Scientist: The target is a GSKIP domain-containing protein from Marasmiaceae, or possibly one domain of it: MEGSTGSFYRDELRKALSEQRSAIEVYSVLRYTSLDAHASVTLLEGKVIYVILTERGFAIVQGSDWDRTHVFESLEGLLQSASSLYAMEKQRQLFEALERLSNSH

The starting binder is a nanobody: EVQLQESGGGLVQAGGSLRLSCAASGRTSSIVLMGWFRQAPGKEREFVAEIYLDLGITYYADSVKGRFTISRDNAKNTVYLQMNSLKPEDTAVYYCAADDVYLGEGKYWGQGTQVTVSS

Predicted structure:
Amino acid sequence: MEGSTGSFYRDELRKALSEQRSAIEVYSVLRYTSLDAHASVTLLEGKVIYVILTERGFAIVQGSDWDRTHVFESLEGLLQSASSLYAMEKQRQLFEALERLSNSH
Amino acid sequence: EVQLQESGGGLVQAGGSLRLSCAASGRTSSIVLMGWFRQAPGKEREFVAEIYLDLGITYYADSVKGRFTISRDNAKNTVYLQMNSLKPEDTAVYYCAADDVYLGEGKYWGQGTQVTVSS
């Protein structure tokens, strides 16, 4: 839907999630407005969380108190707080990248 | 695959009420969000209401807030839209929609149910 007003947060959330695709199981972009975007994220642990992006940053939707939860400046920080397997996978990827670098001379 | 079946539409006088139902069947275990959209003649489909199935959290379009209530019966895989204080402007085809963790972007849609509010 080209030219749809209010897709900025949807587009930013999709971009952020796609960059983390290797360290989560799957995501789906849900409803958005001109002020926010929502997504479901299935963590490597198998648990589903719901992420909202607003002008304040990223937050995890938790019950009726979602707007009182911590706001993260980055999706990476949010995922690291919610998923120990995310943190482990990012560490594994870093190790592989460093090994590739050391093997290239 | 998920099938969505709406029911409960009809003709009602302004100020009246209707209750819509949407039953989900098939591979429903991965559905995380269900809701309602509507499309009036000559207009684009617009959001009405939604509910996060595990959390029970709801959201409404401004045009229906205070008049419509969405709810869910988890045992029946069914969501309901209670529509009170109906206005002629609410006349539309109402579509049930469901979001699945695996779709990426996009929704399952029902066939729609007509709601007509006469003055």
């Amino acid at each position: 839907m080209e030219g749809s007003t209010g897709s900025f947060y949807r587009d930013e959330l999709r971009k952020a999630l796609s960059e983390q695709r290797s360290a989560i199981e799957v995501y789906s972009v849900l409803r958005y407005t001109s002020l926010d975007a929502h997504a479901s994220v299935t963590l490597l642990e198998g648990k589903v969380i719901y992420v909202i992006l607003t002008e304040r940053g990223f937050a995890i939707v938790q019950g009726s108190d979602w707007d009182r939860t911590h706001v993260f400046e980055s999706l990476e920080g949010l995922l690291q707080s919610a998923s120990s397997l995310y943190a482990m996978e990012k560490q594994r990827q870093l190790f592989e990248a460093l090994e590739r670098l050391s093997n290239s001379h | 695959e998920v099938q969505l079946q709406e029911s409960g539409g009809g003709l009602v006088q302004a100020g009246g009420s209707l209750r819509l139902s949407c039953a989900a069947s098939g591979r429903t275990s991965s559905i995380v969000l269900m809701g309602w959209f509507r499309q009036a003649p000559g207009k684009e489909r617009e959001f009405v209401a939604e509910i996060y199935l595990d959390l029970g959290i709801t959201y409404y379009a401004d045009s229906v807030k205070g008049r419509f209530t969405i709810s869910r019966d988890n045992a029946k895989n069914t969501v309901y839209l209670q529509m009170n204080s109906l206005k002629p402007e609410d006349t539309a085809v109402y579509y049930c929609a469901a979001d699945d963790v695996y779709l990426g972007e996009g929704k399952y849609w029902g066939q729609g149910t007509q709601v007509t509010v006469s003055s």

Where do they meet?

Colleague: Mainly on the target's strands, around S28, V29, L30, R31, H38 and Y50, flanked by helical R10 and R14 and a loop containing Q62 and G63. Numbering runs sequentially along each chain, not by an antibody scheme. The structures, and every verdict on whether binding rises, falls or holds, are computed rather than measured.

Scientist: Each candidate is compared with the best design so far, the reference. Is the starting binder improved by D99L in CDR3?

Colleague: It appears not; predicted binding worsens sharply. Aspartate rests against target L30, so leucine might seem a natural partner, yet the candidate has no reliable pose. The contacts don't explain why.

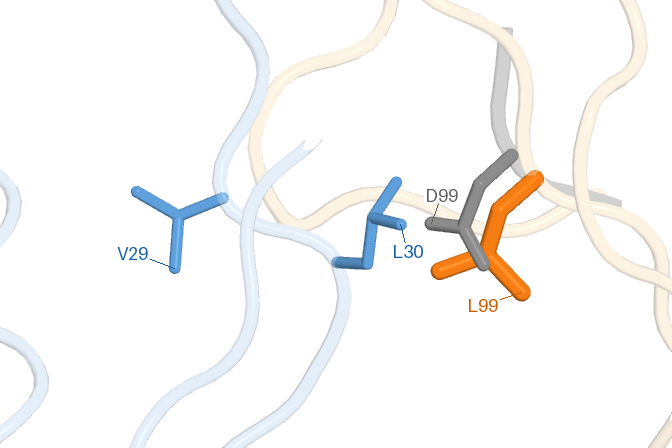
D99L near target V29 and L30, with the old side chain gray, the new one orange and target residues blue. Here and below, any dashes link polar atoms that lie close in one sampled model; the discussion ignores those that don't recur across predictions.

Scientist: True or false: L33I, in CDR1, would outperform the reference.

Colleague: False, it is predicted to underperform. Leucine lies against target L30, while isoleucine leaves the placement uncertain. The two are equally large, so branching nearer the backbone may be the difficulty.

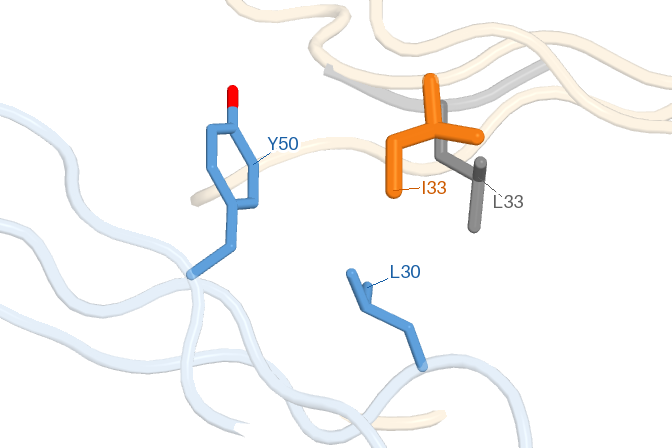
L33I with target L30 and Y50.

Scientist: Say whether G104E, in CDR3, hurts or helps.

Colleague: Neither, by the prediction. Glycine's backbone hydrogen-bonds to target S28 and V29. Glutamate keeps the V29 bond, forms a salt bridge with target R21, and both touches and hydrogen-bonds to target Y27, while binder L103 takes over bonding to S28. The extra contacts bring no clear gain, so the reference stays.

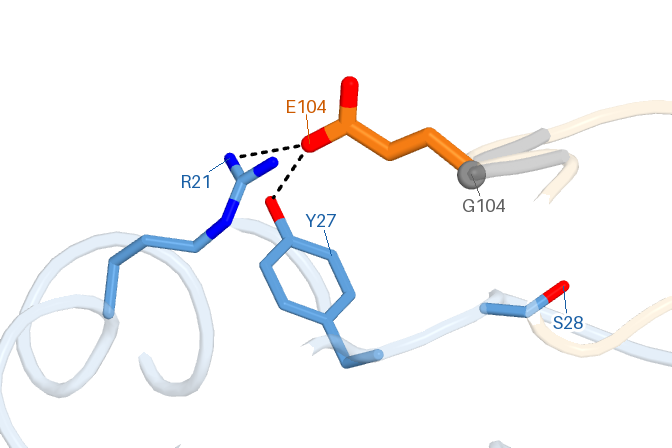
G104E with target R21, Y27 and S28.

Scientist: Tell me whether V32P, in CDR1, affects binding.

Colleague: It seems to: predicted binding weakens greatly. Valine sits against the ring of target Y50, and with proline no dependable complex emerges. Proline restricts the backbone and removes its amide hydrogen, which could distort the loop.

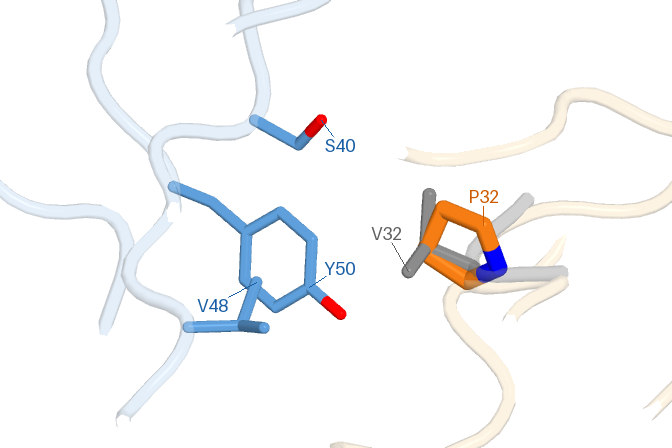
V32P with target S40, V48 and Y50.

Scientist: Is the binder improved by Y52H in CDR2?

Colleague: It appears not; modelled binding is far worse, with no settled pose. The binder's tyrosine hydrogen-bonds to target H38 and leans on target Y50. Histidine is shorter and more polar, and perhaps cannot do both jobs.

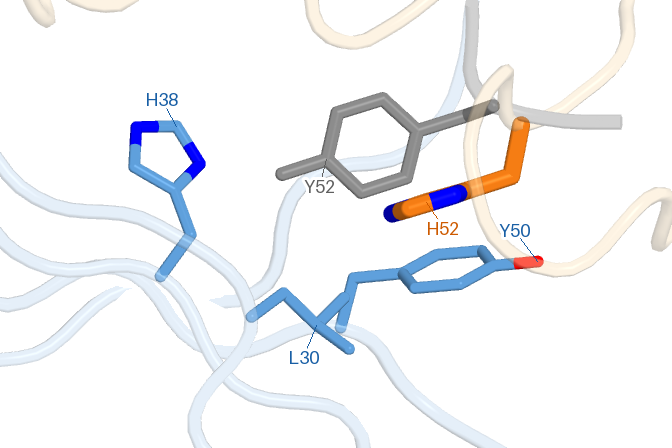
Y52H with target L30, H38 and Y50.

Scientist: True or false: L33R/Y102N, in CDR1 and CDR3, would beat the reference.

Colleague: False, it is expected to fall far short. The original leucine and tyrosine cover target L30 and V26, respectively, and the candidate cannot be placed with confidence. Polar replacements may suit those greasy partners poorly, but neither mutation can be singled out.

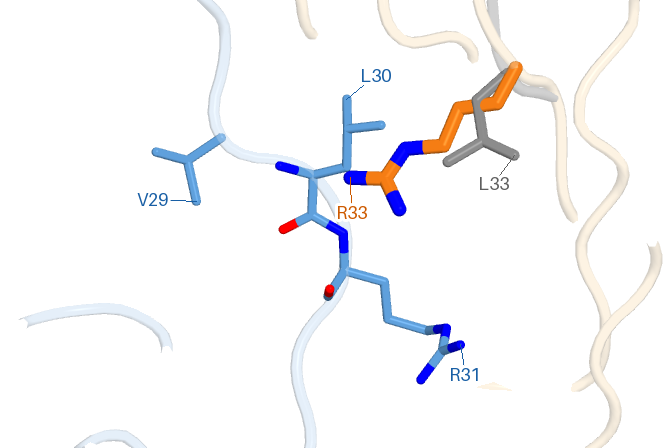
L33R, laid onto the earlier design's pose, with target V29, L30 and R31.

Scientist: Say whether L33F hurts or helps.

Colleague: It hurts badly in the prediction, leaving no trustworthy pose. Phenylalanine is hydrophobic like leucine, but its rigid ring may fit less well beside target L30.

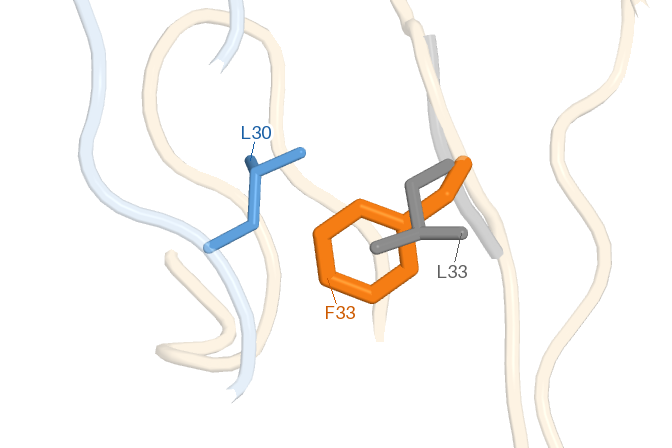
L33F, laid onto the earlier design's pose, with target L30.

Scientist: Tell me whether Y52F/Y102R affects binding.

Colleague: It seems to: computed binding drops steeply, and the pose is unresolved. Phenylalanine lacks the hydroxyl that could bond to target H38, while arginine puts a charge where tyrosine meets target V26. Either or both could be responsible.

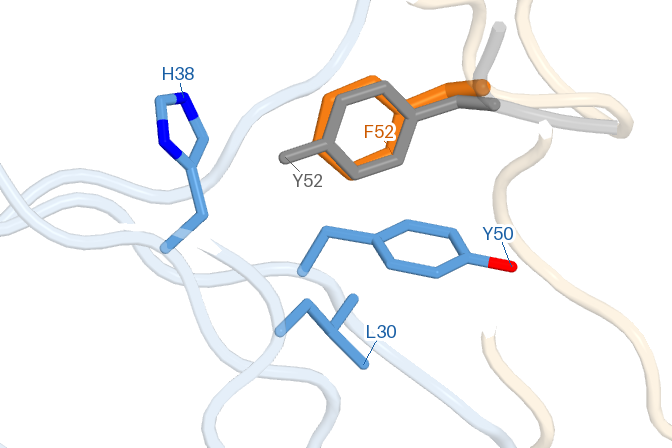
Y52F with target L30, H38 and Y50.

Scientist: Is the binder improved by V101E/K107R, both in CDR3?

Colleague: It appears not; predicted binding is much worse, without a credible pose. Valine contacts target V48, whereas the lysine has no lasting partner. A carboxylate beside that nonpolar residue is the likelier problem, though the mutations aren't separated.

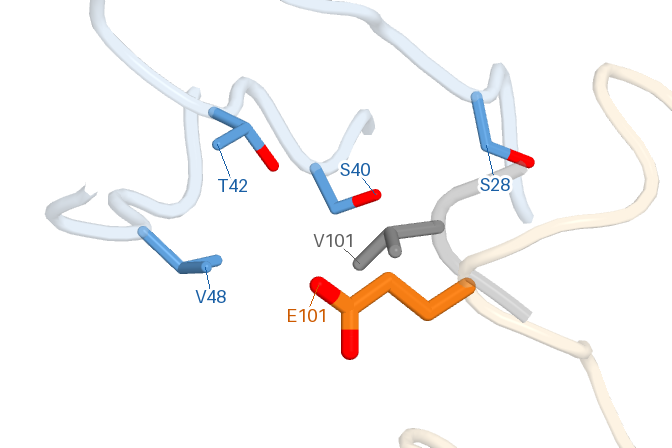
V101E with target S28, S40, T42 and V48.

Scientist: True or false: G104D would outperform the reference.

Colleague: True, it is predicted to. In place of glycine's backbone bonds, aspartate makes a salt bridge with target R14, rests on S28 and hydrogen-bonds to the V29 backbone. Binder E105 also settles against R14 and gains a backbone bond to V29, although binder F47 leaves target R31. The shorter acid engages a different arginine than glutamate does, which may suit the loop better. G104D becomes the reference.

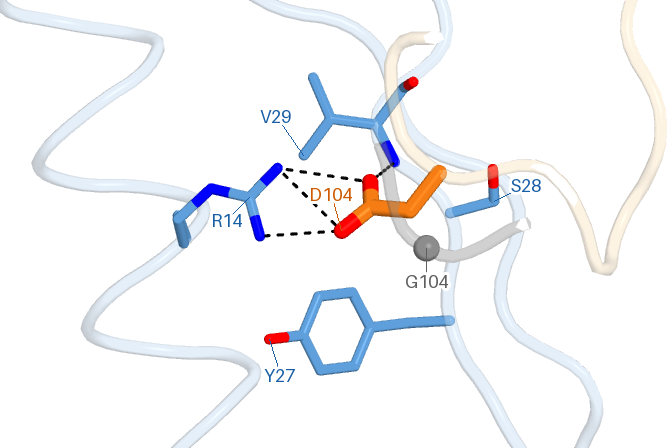
G104D with target R14, Y27, S28 and V29.

Scientist: Say whether L103W/D104Y, in CDR3, hurts or helps.

Colleague: It hurts severely, and the model offers no firm pose. Leucine only grazes target S28, but the aspartate supplies the R14 salt bridge and the V29 bond. Adjacent large rings might crowd the target's strand; their separate effects are unknown.

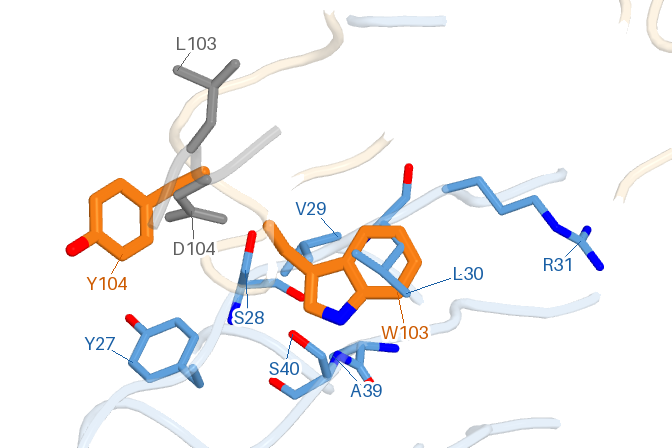
L103W/D104Y, laid onto the earlier design's pose, with the target's Y27 to R31 stretch, A39 and S40.

Scientist: Tell me whether V101I affects binding.

Colleague: It doesn't appear to, in the model. Both side chains just brush the target around S28, S40 and T42. A faint touch on target V48 disappears, and binder Y59 gains contact with target H38. The extra carbon seems tolerated, but isn't carried forward.

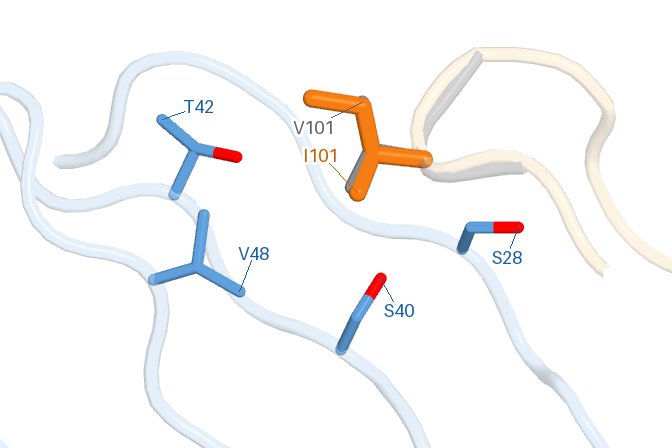
V101I with target S28, S40, T42 and V48.

Scientist: Is the binder improved by D100L in CDR3?

Colleague: It appears not; predicted binding worsens. Both residues hydrogen-bond to target S28 through their backbone, so the contacts don't account for the loss. Aspartate may help shape the loop or favor solvent exposure.

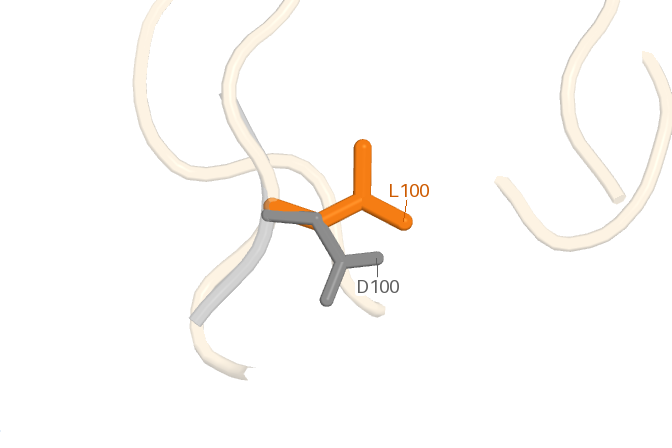
D100L, with no target residue close enough to be drawn.

Scientist: True or false: L33F would outperform the reference now that it contains G104D.

Colleague: False, it is predicted to underperform. The ring keeps target L30 and reaches R31, binder Y52 meets target V61, and the backbone bond to target S28 passes from binder D100 to V101. But binder E50 no longer packs against R31, and binder Y102 leaves target V26. The ring seems to gain contact at other residues' expense.

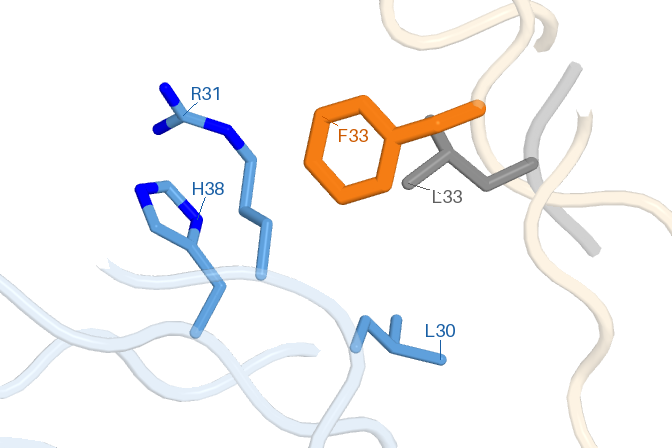
L33F with target L30, R31 and H38.

Scientist: Say whether Y59F/D99W, in CDR2 and CDR3, hurts or helps.

Colleague: It helps greatly, by the prediction. Where tyrosine only skims the surface, phenylalanine nestles against target H38, I52 and V61. Tryptophan retains aspartate's contact with target L30 and extends to R31. Framework F37 and F47 close in on R31 too, and F47 reaches target T33. Binder D54 loses its contacts with target Y50, and binder D100 its bond to S28.

Dropping the hydroxyl may suit a largely nonpolar patch, and a broad indole can lie against arginine in a way leucine cannot. Neither mutation is tested alone, so the credit goes to the pair. Both join G104D in the reference.

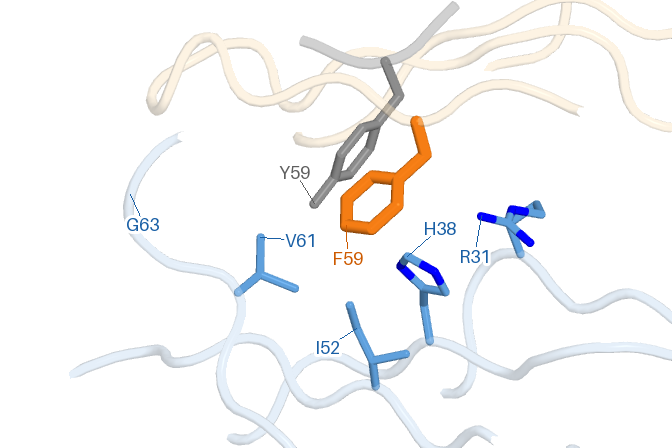
Y59F with target R31, H38, I52, V61 and G63.

Scientist: Tell me whether E50Y, in CDR2, affects binding.

Colleague: It seems to: modelled binding weakens sharply. Tyrosine still lies against target R31 but cannot form glutamate's salt bridge. Binder F37, F47 and Y52 lose their packing on target R31, T33 and H38, respectively, although binder D54 regains target Y50. The arginine apparently needs a countercharge more than another ring.

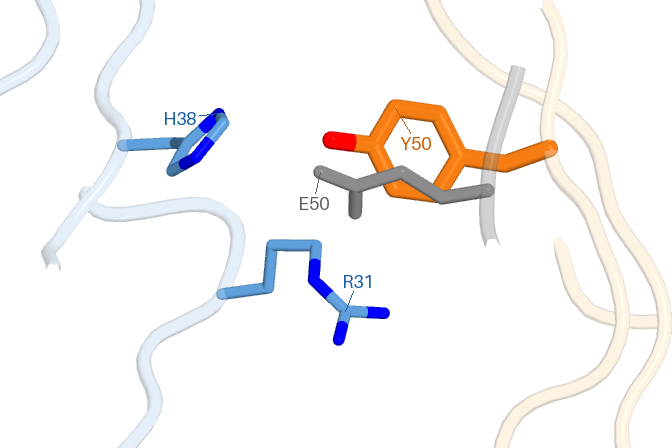
E50Y with target R31 and H38.

Scientist: Is the binder improved by I57F in CDR2?

Colleague: It appears not; computed binding worsens. Isoleucine fits against target V61, Q62 and G63. Phenylalanine trades Q62 for S64 and W66, and binder F59 loses target V61. The larger side chain may disturb its neighbor's fit.

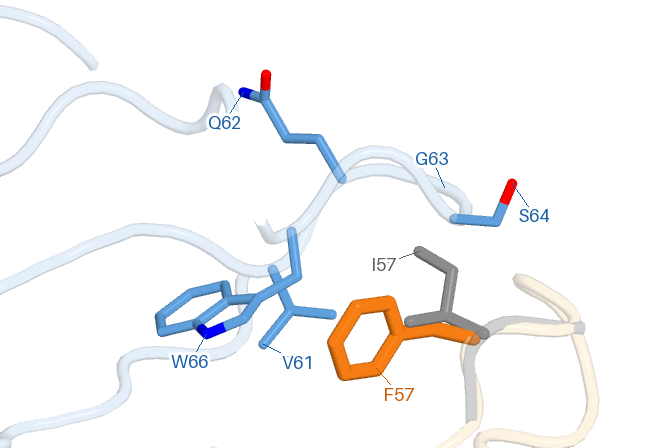
I57F with target V61, Q62, G63, S64 and W66.

Scientist: True or false: D104L would beat the reference.

Colleague: False, the two are predicted to be about level. Leucine gives up the salt bridge to target R14, but rests on Y27 and bonds backbone to backbone with V29. Binder V101 loses its bonds to target S28 and S40, and binder E105 its bond to V29, while binder D100 and D54 recover bonds to target S28 and Y50. These exchanges may cancel, so the charge looks dispensable in this background. The reference keeps aspartate.

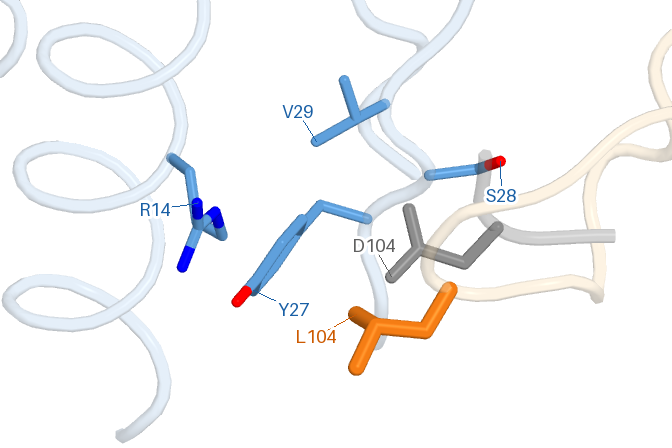
D104L with target R14, Y27, S28 and V29.

Scientist: Say whether E50D hurts or helps.

Colleague: It is predicted to help. Aspartate keeps the salt bridge to target R31 without glutamate's packing against it, and binder L33 loses contact with target L30. Those losses don't explain a gain, though a shorter acid might neutralize the arginine while leaving more room for the surrounding rings. E50D enters the reference.

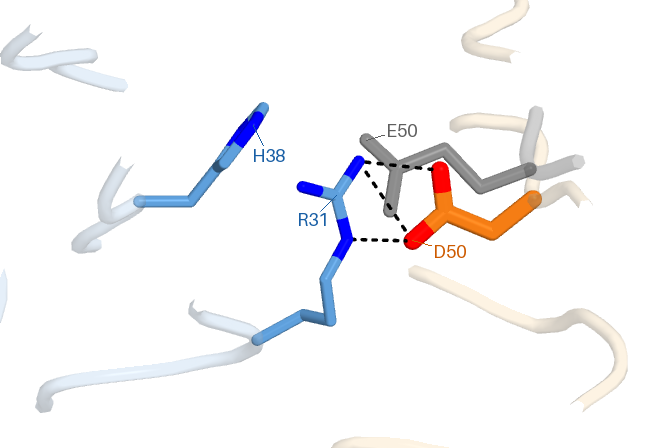
E50D with target R31 and H38.

Scientist: Which design comes out best overall?

Colleague: E50D/Y59F/D99W/G104D, which has a confidently modelled interface and is predicted to bind far better than the starting nanobody: EVQLQESGGGLVQAGGSLRLSCAASGRTSSIVLMGWFRQAPGKEREFVADIYLDLGITFYADSVKGRFTISRDNAKNTVYLQMNSLKPEDTAVYYCAAWDVYLDEGKYWGQGTQVTVSS

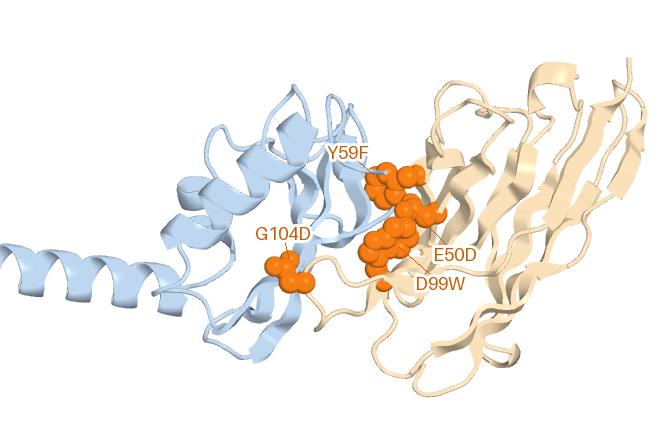
The whole final complex, with the target pale blue, the binder pale orange and side chains that differ from the start as orange spheres.

Scientist: So what does this target want from a binder?

Colleague: The predictions favor meeting target R31 with a short acid at binder position 50, surrounded by the rings of F37, F47 and W99. They favor W99 together with F59, which covers target H38, I52, V61 and W66. Binder V32, Y52 and L55 hold target Y50, with the tyrosine also hydrogen-bonding to target H38, and binder I57 suits the target's V61 to G63 loop.

In CDR3, the V101 backbone bonds to target S28 and S40, while D104 and E105 bond to V29 and pair with R14, E105 also reaching R10. Position 101 accepts valine or isoleucine. At 104, aspartate is favored over glycine, though leucine does about as well as aspartate once F59 and W99 are present.

The predictions argue against replacing binder L33, proline at 32, histidine at 52, leucine at 99 or 100, and rings at 50 or 57. Added bulk or extra contacts alone are no guide: the favored side chains appear to match the local charge and shape without displacing their neighbors.